# Exploring a nanobody against a Rhizobium Rap1a protein

The target is a Rap1a immunity protein domain-containing protein from Rhizobium.

Target sequence: MRVAGLVLTCLAMMTTTASAARADGMTVADFLAESHVNPKFLAAIGGAADGVRTMNVYLEVTRKQQKSFCIPPDLGLVPEQTREIAERYLRTHPDDAAKPSGLYALVVIYAYADAFPCRQARHRSERP

Starting nanobody, numbered sequentially along the chain: EVQLVESGGGLVQAGGSLRLSCVASGIISDNDIMAWYRQPPGNERDWVATIISGSTSYADSVKGRFTVSRDNAKNTLYLQMNSLEPEDTATYYCWDWDSGIWGQGTLVTVSS

Modelled complex:
Amino acid sequence: MRVAGLVLTCLAMMTTTASAARADGMTVADFLAESHVNPKFLAAIGGAADGVRTMNVYLEVTRKQQKSFCIPPDLGLVPEQTREIAERYLRTHPDDAAKPSGLYALVVIYAYADAFPCRQARHRSERP
Amino acid sequence: EVQLVESGGGLVQAGGSLRLSCVASGIISDNDIMAWYRQPPGNERDWVATIISGSTSYADSVKGRFTVSRDNAKNTLYLQMNSLEPEDTATYYCWDWDSGIWGQGTLVTVSS
């Protein structure tokens, strides 16, 4: 009975350690949550926003390729607004919320594409 | 179908204040991305302010003088404009990203 109890405990601990190993990694969701109290995380979100918006323009202007998202180039967004857009996206995309935190800029691209889809505007140009 | 109607524009002396309103008809989500733009006479439309939920941002030329806000119960977007300058003379437009709809605009003229 003791030996069988020890084996079950070890198996349960091995399965829980595997689950704990997944829980030990910082996710994109954790990164965004930390940005509410740590200004370096918020600054990182702002840098990602600037970078992906610049790359989006590069794709259209230089590569003549379809943009990944259609934010008007002159629409001003502050880092807190990009965080809000990303957090809103993650509420409906738990797989992306669980991605390793190093992929936070990729999640910004996805969140921008979700919030600013490139669709045929009925009364505005695709290039603001 | 969403429609946006701006109001509150007019003639004001430099240093004065105006409050613009944009009433949305139809279904608008509380988390819609909305903005104010302005078009000075003979110029391109320029971004003024963005609101997403409770988060706001402003063009440098209006920061500290203009305040964007939203009353979700009335489906109304506001732009409080203080310390107005002649360079603020423009037609002001409300914009909703989700619908892609612009309002008709309201003219603001700031006299020196």

All structures and effects on binding described here come from computation, and none has been measured in an experiment.

## S55G/W97Y

What happens when the binder's Ser55 in CDR2 becomes glycine and its Trp97 in CDR3 becomes tyrosine? Computed binding goes down sharply. Ser55 makes a backbone hydrogen bond to the target's Gln81, while Trp97 lies against Cys70, Pro72, Phe116 and Pro117 and hydrogen-bonds to the Ala115 backbone. The variant cannot be placed reliably. A smaller ring may cover that patch poorly, but either replacement could be responsible.

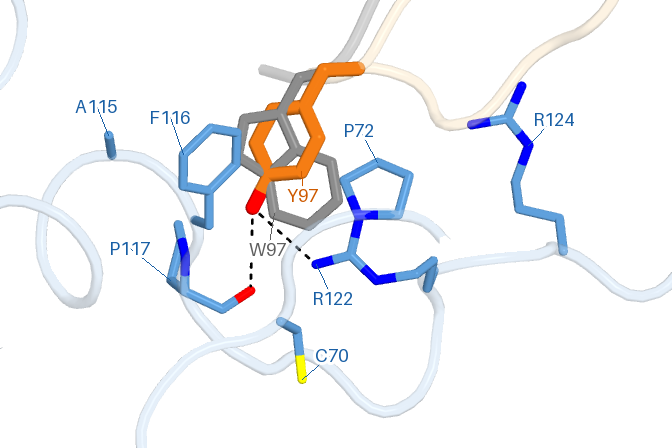
W97Y near the target's Cys70, Pro72 and Phe116, with the old side chain gray, the new one orange and target residues blue. Only one of the repeated predictions is pictured each time, with dashes for its possible hydrogen bonds; the description keeps to bonds found in a majority of the models.

## S55A

Can the binder's Ser55 do without its hydroxyl? Alanine is predicted to weaken binding. The original bond to the target's Gln81 uses the backbone, which alanine retains, yet the binder's position becomes uncertain. That contact alone does not explain the loss.

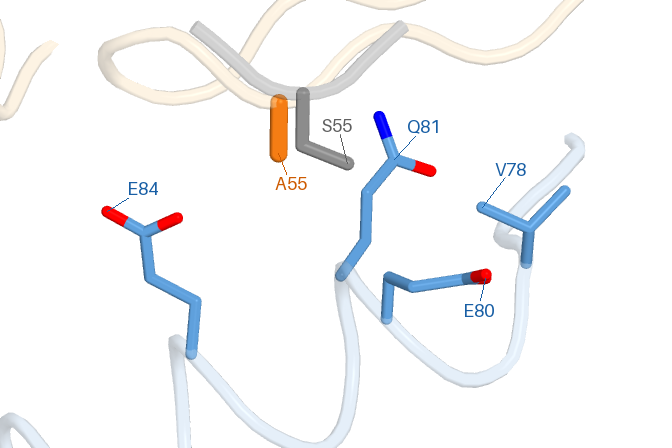
S55A beside the target's Glu80, Gln81 and Glu84.

## S55N

How does a longer polar side chain fare at the same place? The score is essentially unchanged. The binder's Asn55 keeps the backbone bond to the target's Gln81 and also rests against Glu80. An amide seems acceptable on this polar helix, but the added contact brings no clear gain, so the starting design remains the running best.

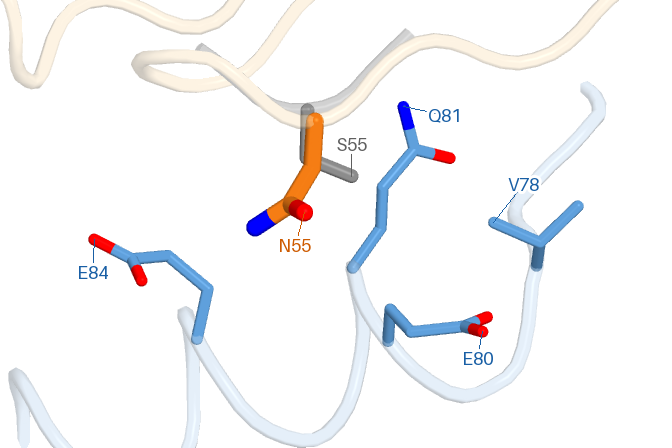
S55N beside the target's Glu80 and Gln81.

## S55Y/S57N

What if both of these CDR2 serines grow, to tyrosine and asparagine? The variant ranks far lower. The binder's Ser57 originally touches the target's Val78 and hydrogen-bonds to Gln81 and the Gly76 backbone, while Ser55 also bonds to Gln81. No dependable arrangement emerges for the larger pair. Crowding is plausible, though this variant cannot show at which position.

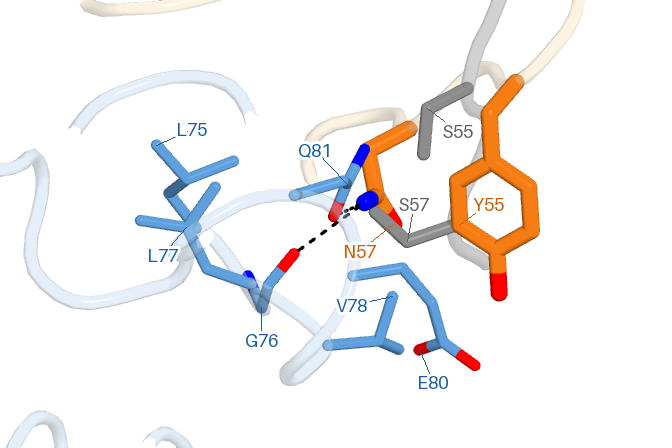
S55Y/S57N with the target's Gly76, Val78, Glu80 and Gln81.

## T50S

Does the methyl group of the binder's Thr50 in CDR2 matter? Removing it is predicted to weaken binding greatly. Threonine sits against the target's Leu75, hydrogen-bonds to the Gly76 backbone and reaches Gln81 through its own backbone. Serine keeps the hydroxyl but leaves the complex poorly defined. The methyl may fill space or hold the hydroxyl in position.

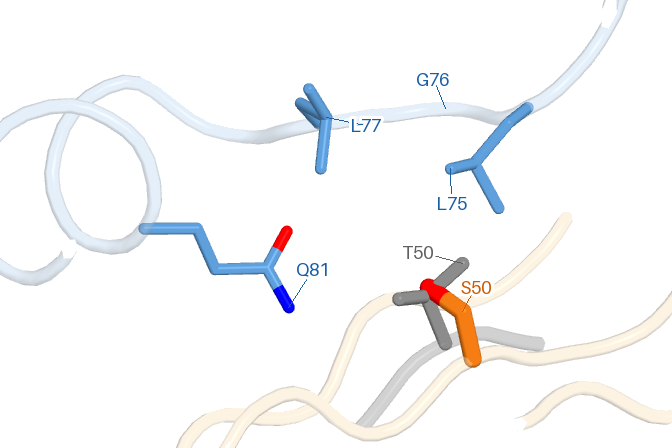
T50S near the target's Leu75, Gly76 and Gln81.

## I52V/S57V

How do valines serve at the binder's CDR2 positions 52 and 57? They are far inferior by the score, and the model settles on no trustworthy placement. Shortening Ile52 could loosen its fit against the target's Gln81 and Ile85. Valine at 57 is branched and has no hydroxyl to bond with Gly76 or Gln81. The two effects cannot be separated.

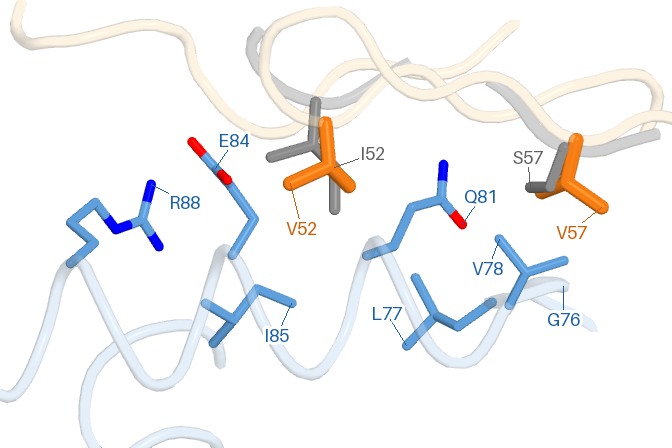
I52V/S57V with the target's Gly76, Val78, Gln81 and Ile85.

## S55F

Can phenylalanine take the place of the binder's Ser55? Computed binding falls steeply. The structure is too uncertain to tell whether the backbone bond to the target's Gln81 survives. A large nonpolar ring is probably a poor neighbor for the charged and polar side chains of this helix.

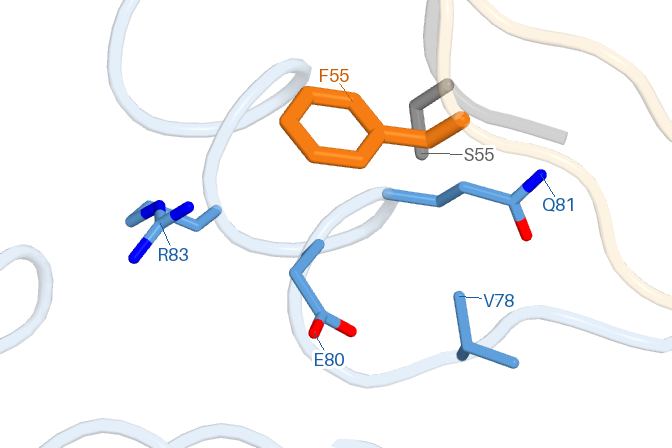
S55F near the target's Glu80, Gln81 and Arg83.

## S53M

What does methionine do in place of the binder's Ser53 in CDR2? It ranks much lower. Serine hydrogen-bonds to the target's Glu84, whereas methionine is longer and has no comparable donor for a carboxylate. That mismatch is a reasonable explanation, although the variant's own contacts cannot be established.

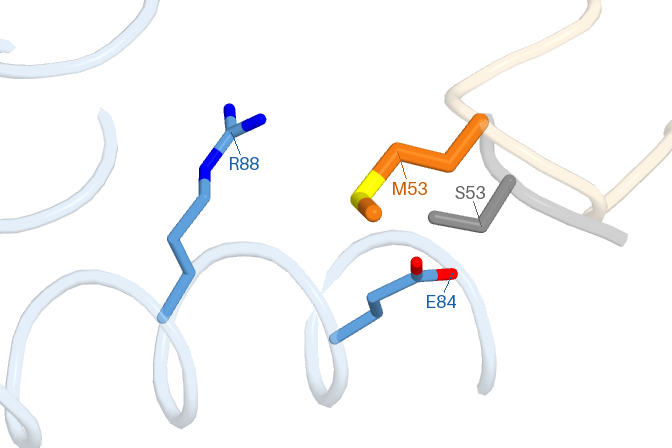
S53M near the target's Glu84 and Arg88.

## S55Y

How does tyrosine at binder position 55 behave when Ser57 stays? It is inferior by the score, with no reliable structure to show the fate of the bond to the target's Gln81. The loss is smaller than with phenylalanine, perhaps because a hydroxyl suits the polar surroundings. It is also smaller than with S55Y/S57N, suggesting that Asn57 adds a cost in that pair.

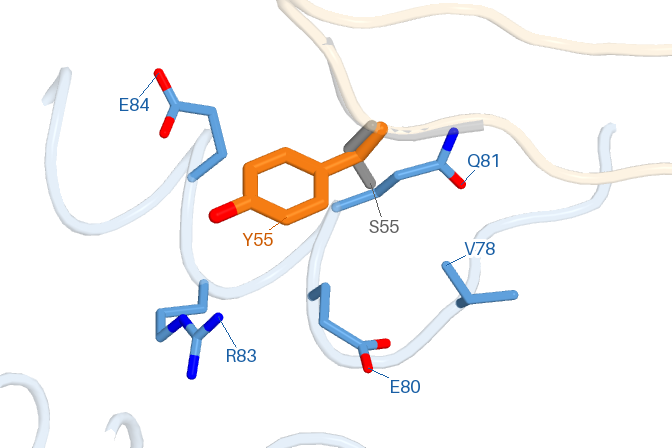
S55Y near the target's Glu80, Gln81 and Glu84.

## T50M

Is there room for a long, flexible side chain in place of the binder's Thr50? Methionine is predicted to weaken binding severely and leaves the docking unresolved. It could in principle touch the target's Leu75, but it lacks the hydroxyl that bonds to Gly76. Together with T50S, this suggests that the site depends on threonine's compact shape as well as its polarity.

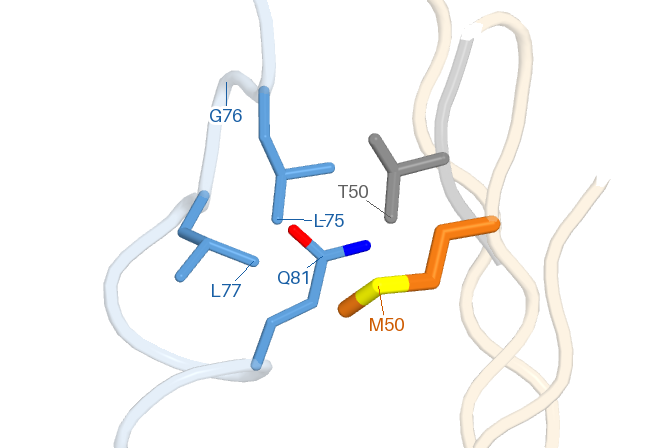
T50M near the target's Leu75, Gly76 and Gln81.

## S55G/S57G

What follows when the binder's Ser55 and Ser57 both lose their side chains? Computed binding goes up markedly, and this variant becomes the running best. Their hydrogen bonds disappear: Gly55 only grazes the target's Gln81 and Glu84, and Gly57 just brushes Val78 and Gln81. Meanwhile the binder's Thr50 trades its contact with Leu75 for a closer fit against Gln81.

These contacts do not readily explain the gain. Glycine takes little space and allows unusual backbone angles, so CDR2 may settle more comfortably against the target.

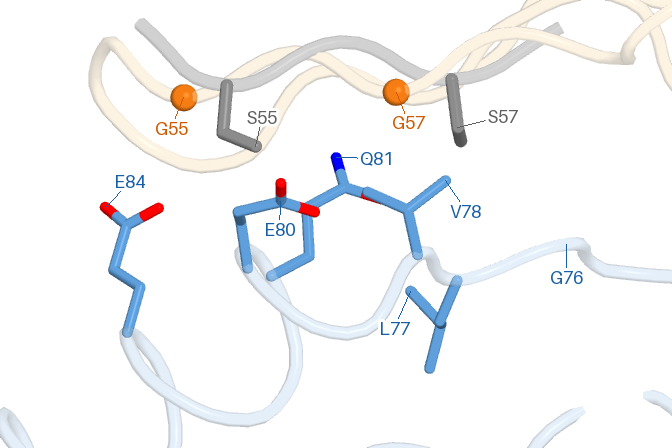
S55G/S57G with the target's Gly76, Val78, Gln81 and Glu84.

## I33P/Y58T

With both glycines carried forward, what comes of proline at binder position 33 in CDR1 and threonine at 58 in CDR2? The pair ranks far below the running best and has no credible placement. Ile33 normally leans on the target's Phe116, while Tyr58 only skims Val78. Proline could disturb the backbone and that nonpolar contact, but losing the tyrosine may matter too.

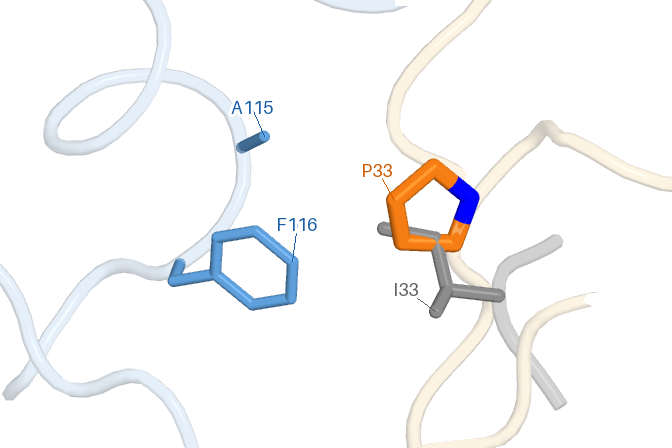
I33P near the target's Ala115 and Phe116.

## T50Y/S53A

How does the binder respond to tyrosine at 50 and alanine at 53? Predicted binding is much weaker, and the nanobody docks differently. In the running best, Thr50 engages the target's Gly76 and Gln81, and Ser53 hydrogen-bonds to Glu84 and Arg88. Now Tyr50 lies against Pro72 and Phe116, and Ala53 makes a backbone bond to Gln81. These new contacts apparently do not make up for the old arrangement.

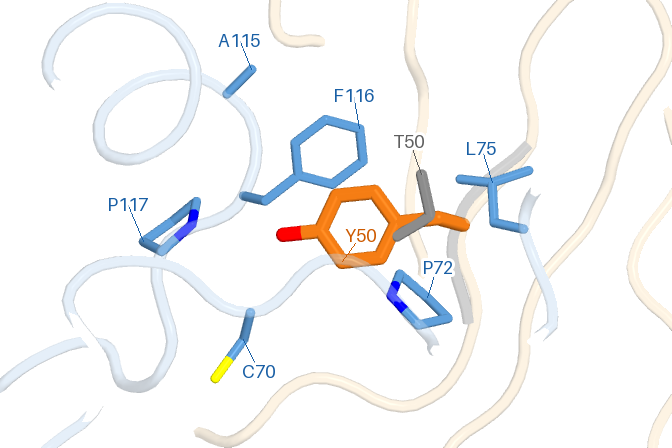
T50Y near the target's Pro72, Leu75 and Phe116, with the two designs superimposed.

## I33L/W97L

Can leucine stand in for both Ile33 and Trp97 of the binder? The variant is far inferior by the score, and its position on the target is unclear. Both original residues touch the target's Phe116, and Trp97 also covers Cys70 and Pro72 and bonds to the Ala115 backbone. Leucine is nonpolar but offers neither tryptophan's broad face nor its ring NH. The change of branching at 33 may also contribute.

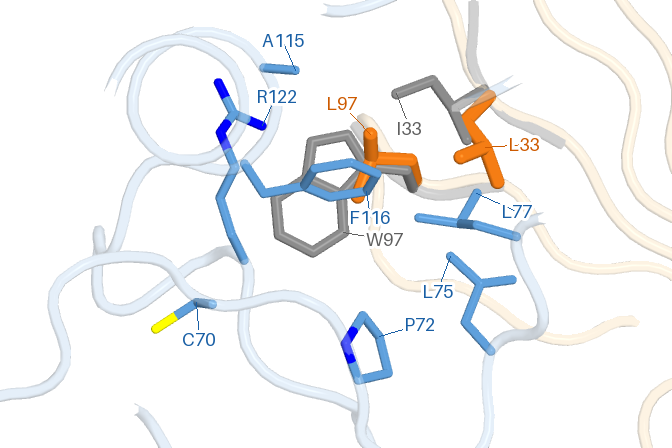
I33L/W97L near the target's Cys70, Pro72 and Phe116, with the two designs superimposed.

## I51G/G100Y

What about glycine for the binder's Ile51 in CDR2 and tyrosine for its Gly100 in CDR3? Computed binding drops heavily. Ile51 has only a glancing contact with the target's Gln81, Gly100 has no consistent partner, and the variant yields no dependable complex. Lost contacts therefore explain little. Either replacement might disturb the nanobody's own loop structure.

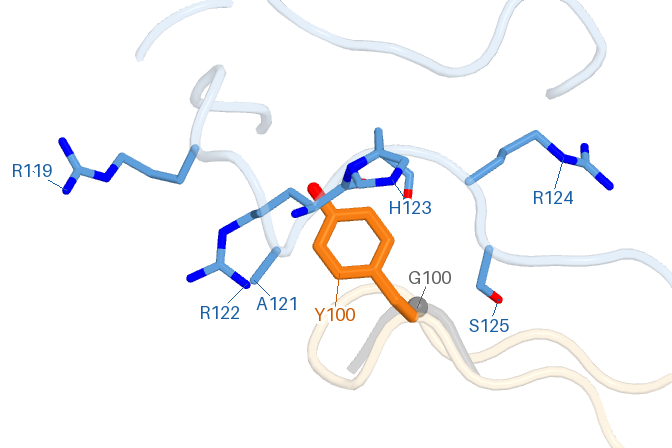
G100Y near the target's Arg119, Arg122 and Arg124, with the two designs superimposed.

## D98W

What does tryptophan do at the binder's CDR3 position 98? It is predicted to weaken binding. Asp98 has no lasting target contact in the running best, and Trp98 makes only a faint one with Gln120 while the binder shifts. The large ring seems to unsettle the fit without finding a useful surface.

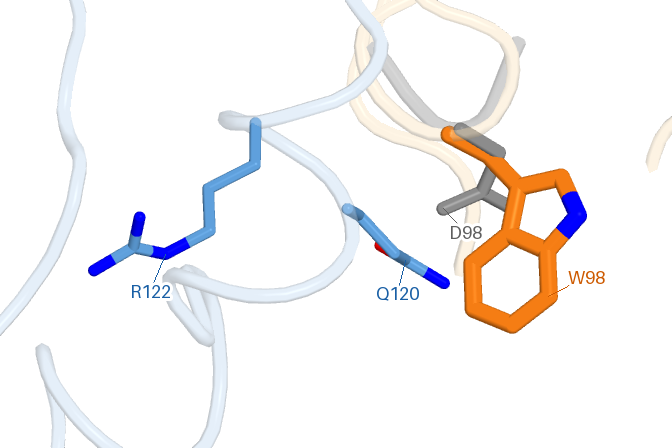
D98W near the target's Gln120 and Arg122.

## G55N

How does asparagine fare at binder position 55 with glycine at 57? It ranks higher and becomes the running best. Where Gly55 only grazes the helix, Asn55 hydrogen-bonds to the backbone of the target's Glu80, rests against Gln81 and restores the backbone bond to that residue.

This design differs from the roughly neutral S55N variant only by S57G, yet it ranks far above the start. That comparison credits Gly57 when Asn55 is present, perhaps because it lets the amide reach a better position.

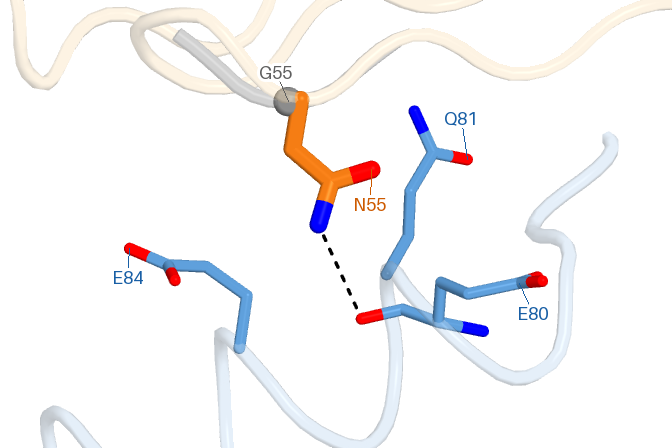
G55N beside the target's Glu80, Gln81 and Glu84.

## N55T/G57S

What happens with threonine at binder position 55 and serine back at 57? Computed binding goes down a long way. Thr55 touches the target's Glu80 and Gln81 and keeps the backbone bond to Gln81, but exchanges the hydrogen bond to Glu80 for one to Glu84. Ser57 regains its contacts with Gly76, Val78 and Gln81.

Elsewhere, the binder's framework Tyr37 loses its hold on Asp74 and Leu75, and Thr50 no longer nestles against Gln81. Local bonds seem to come at the expense of the wider fit, though neither replacement is tested alone here.

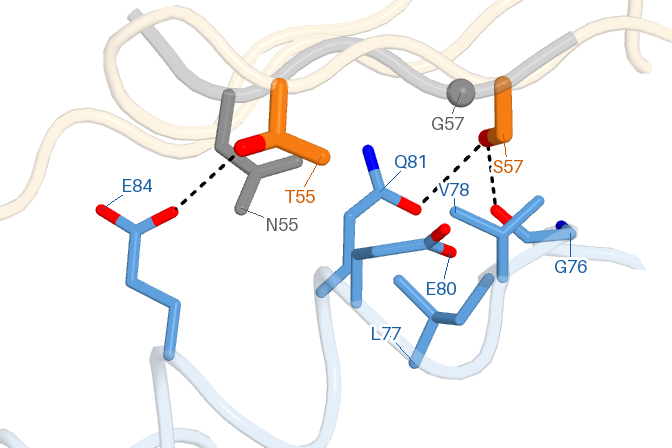
N55T/G57S with the target's Gly76, Val78, Glu80, Gln81 and Glu84.

## The best design and what the predictions favor

The best design overall is the starting nanobody with S55N/S57G. It ranks far above the start, and its interface is modelled with confidence.

Its sequence is: EVQLVESGGGLVQAGGSLRLSCVASGIISDNDIMAWYRQPPGNERDWVATIISGNTGYADSVKGRFTVSRDNAKNTLYLQMNSLEPEDTATYYCWDWDSGIWGQGTLVTVSS

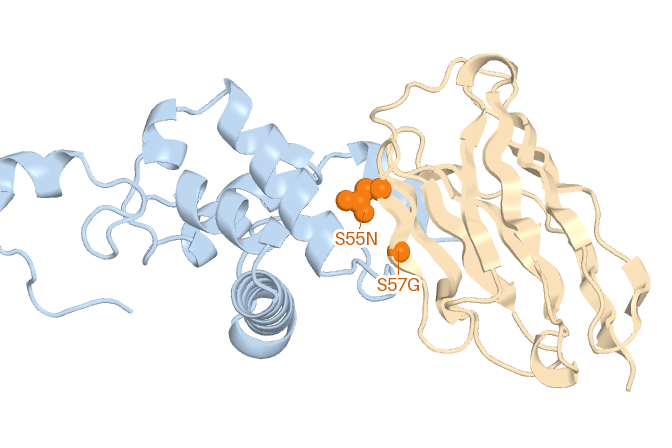
The whole complex, with the target pale blue, the binder pale orange and the side chains that differ from the start as orange spheres.

On the target's helix around Gln81, the predictions favor a compact, largely polar CDR2. The binder's Asn55 bonds to Glu80 and Gln81, with glycine at 57 apparently leaving room. Thr50 fits against Leu75 and Gln81 and bonds to Gly76. Ile52 supplies nonpolar contact with Gln81 and Ile85, and the small, polar Ser53 bonds to Arg88.

On the target's patch of Cys70, Pro72, Leu75 and Phe116, the favored design uses broad aromatic and branched nonpolar side chains: Trp95, Trp97 and Ile33. Replacements at 33 and 97 appear only in pairs, so their individual importance is inferred. The framework also takes part, with Trp47 against Leu75 and Gly76, Tyr37 hydrogen-bonded to Asp74, and Arg45 forming a salt bridge with Asp74. These three positions and Trp95 are never varied.

The predictions argue against serine or methionine at binder position 50, methionine at 53, alanine or aromatic rings at 55, and tryptophan at 98. They favor the fit of the whole CDR2 loop over extra hydrogen bonds from position 57.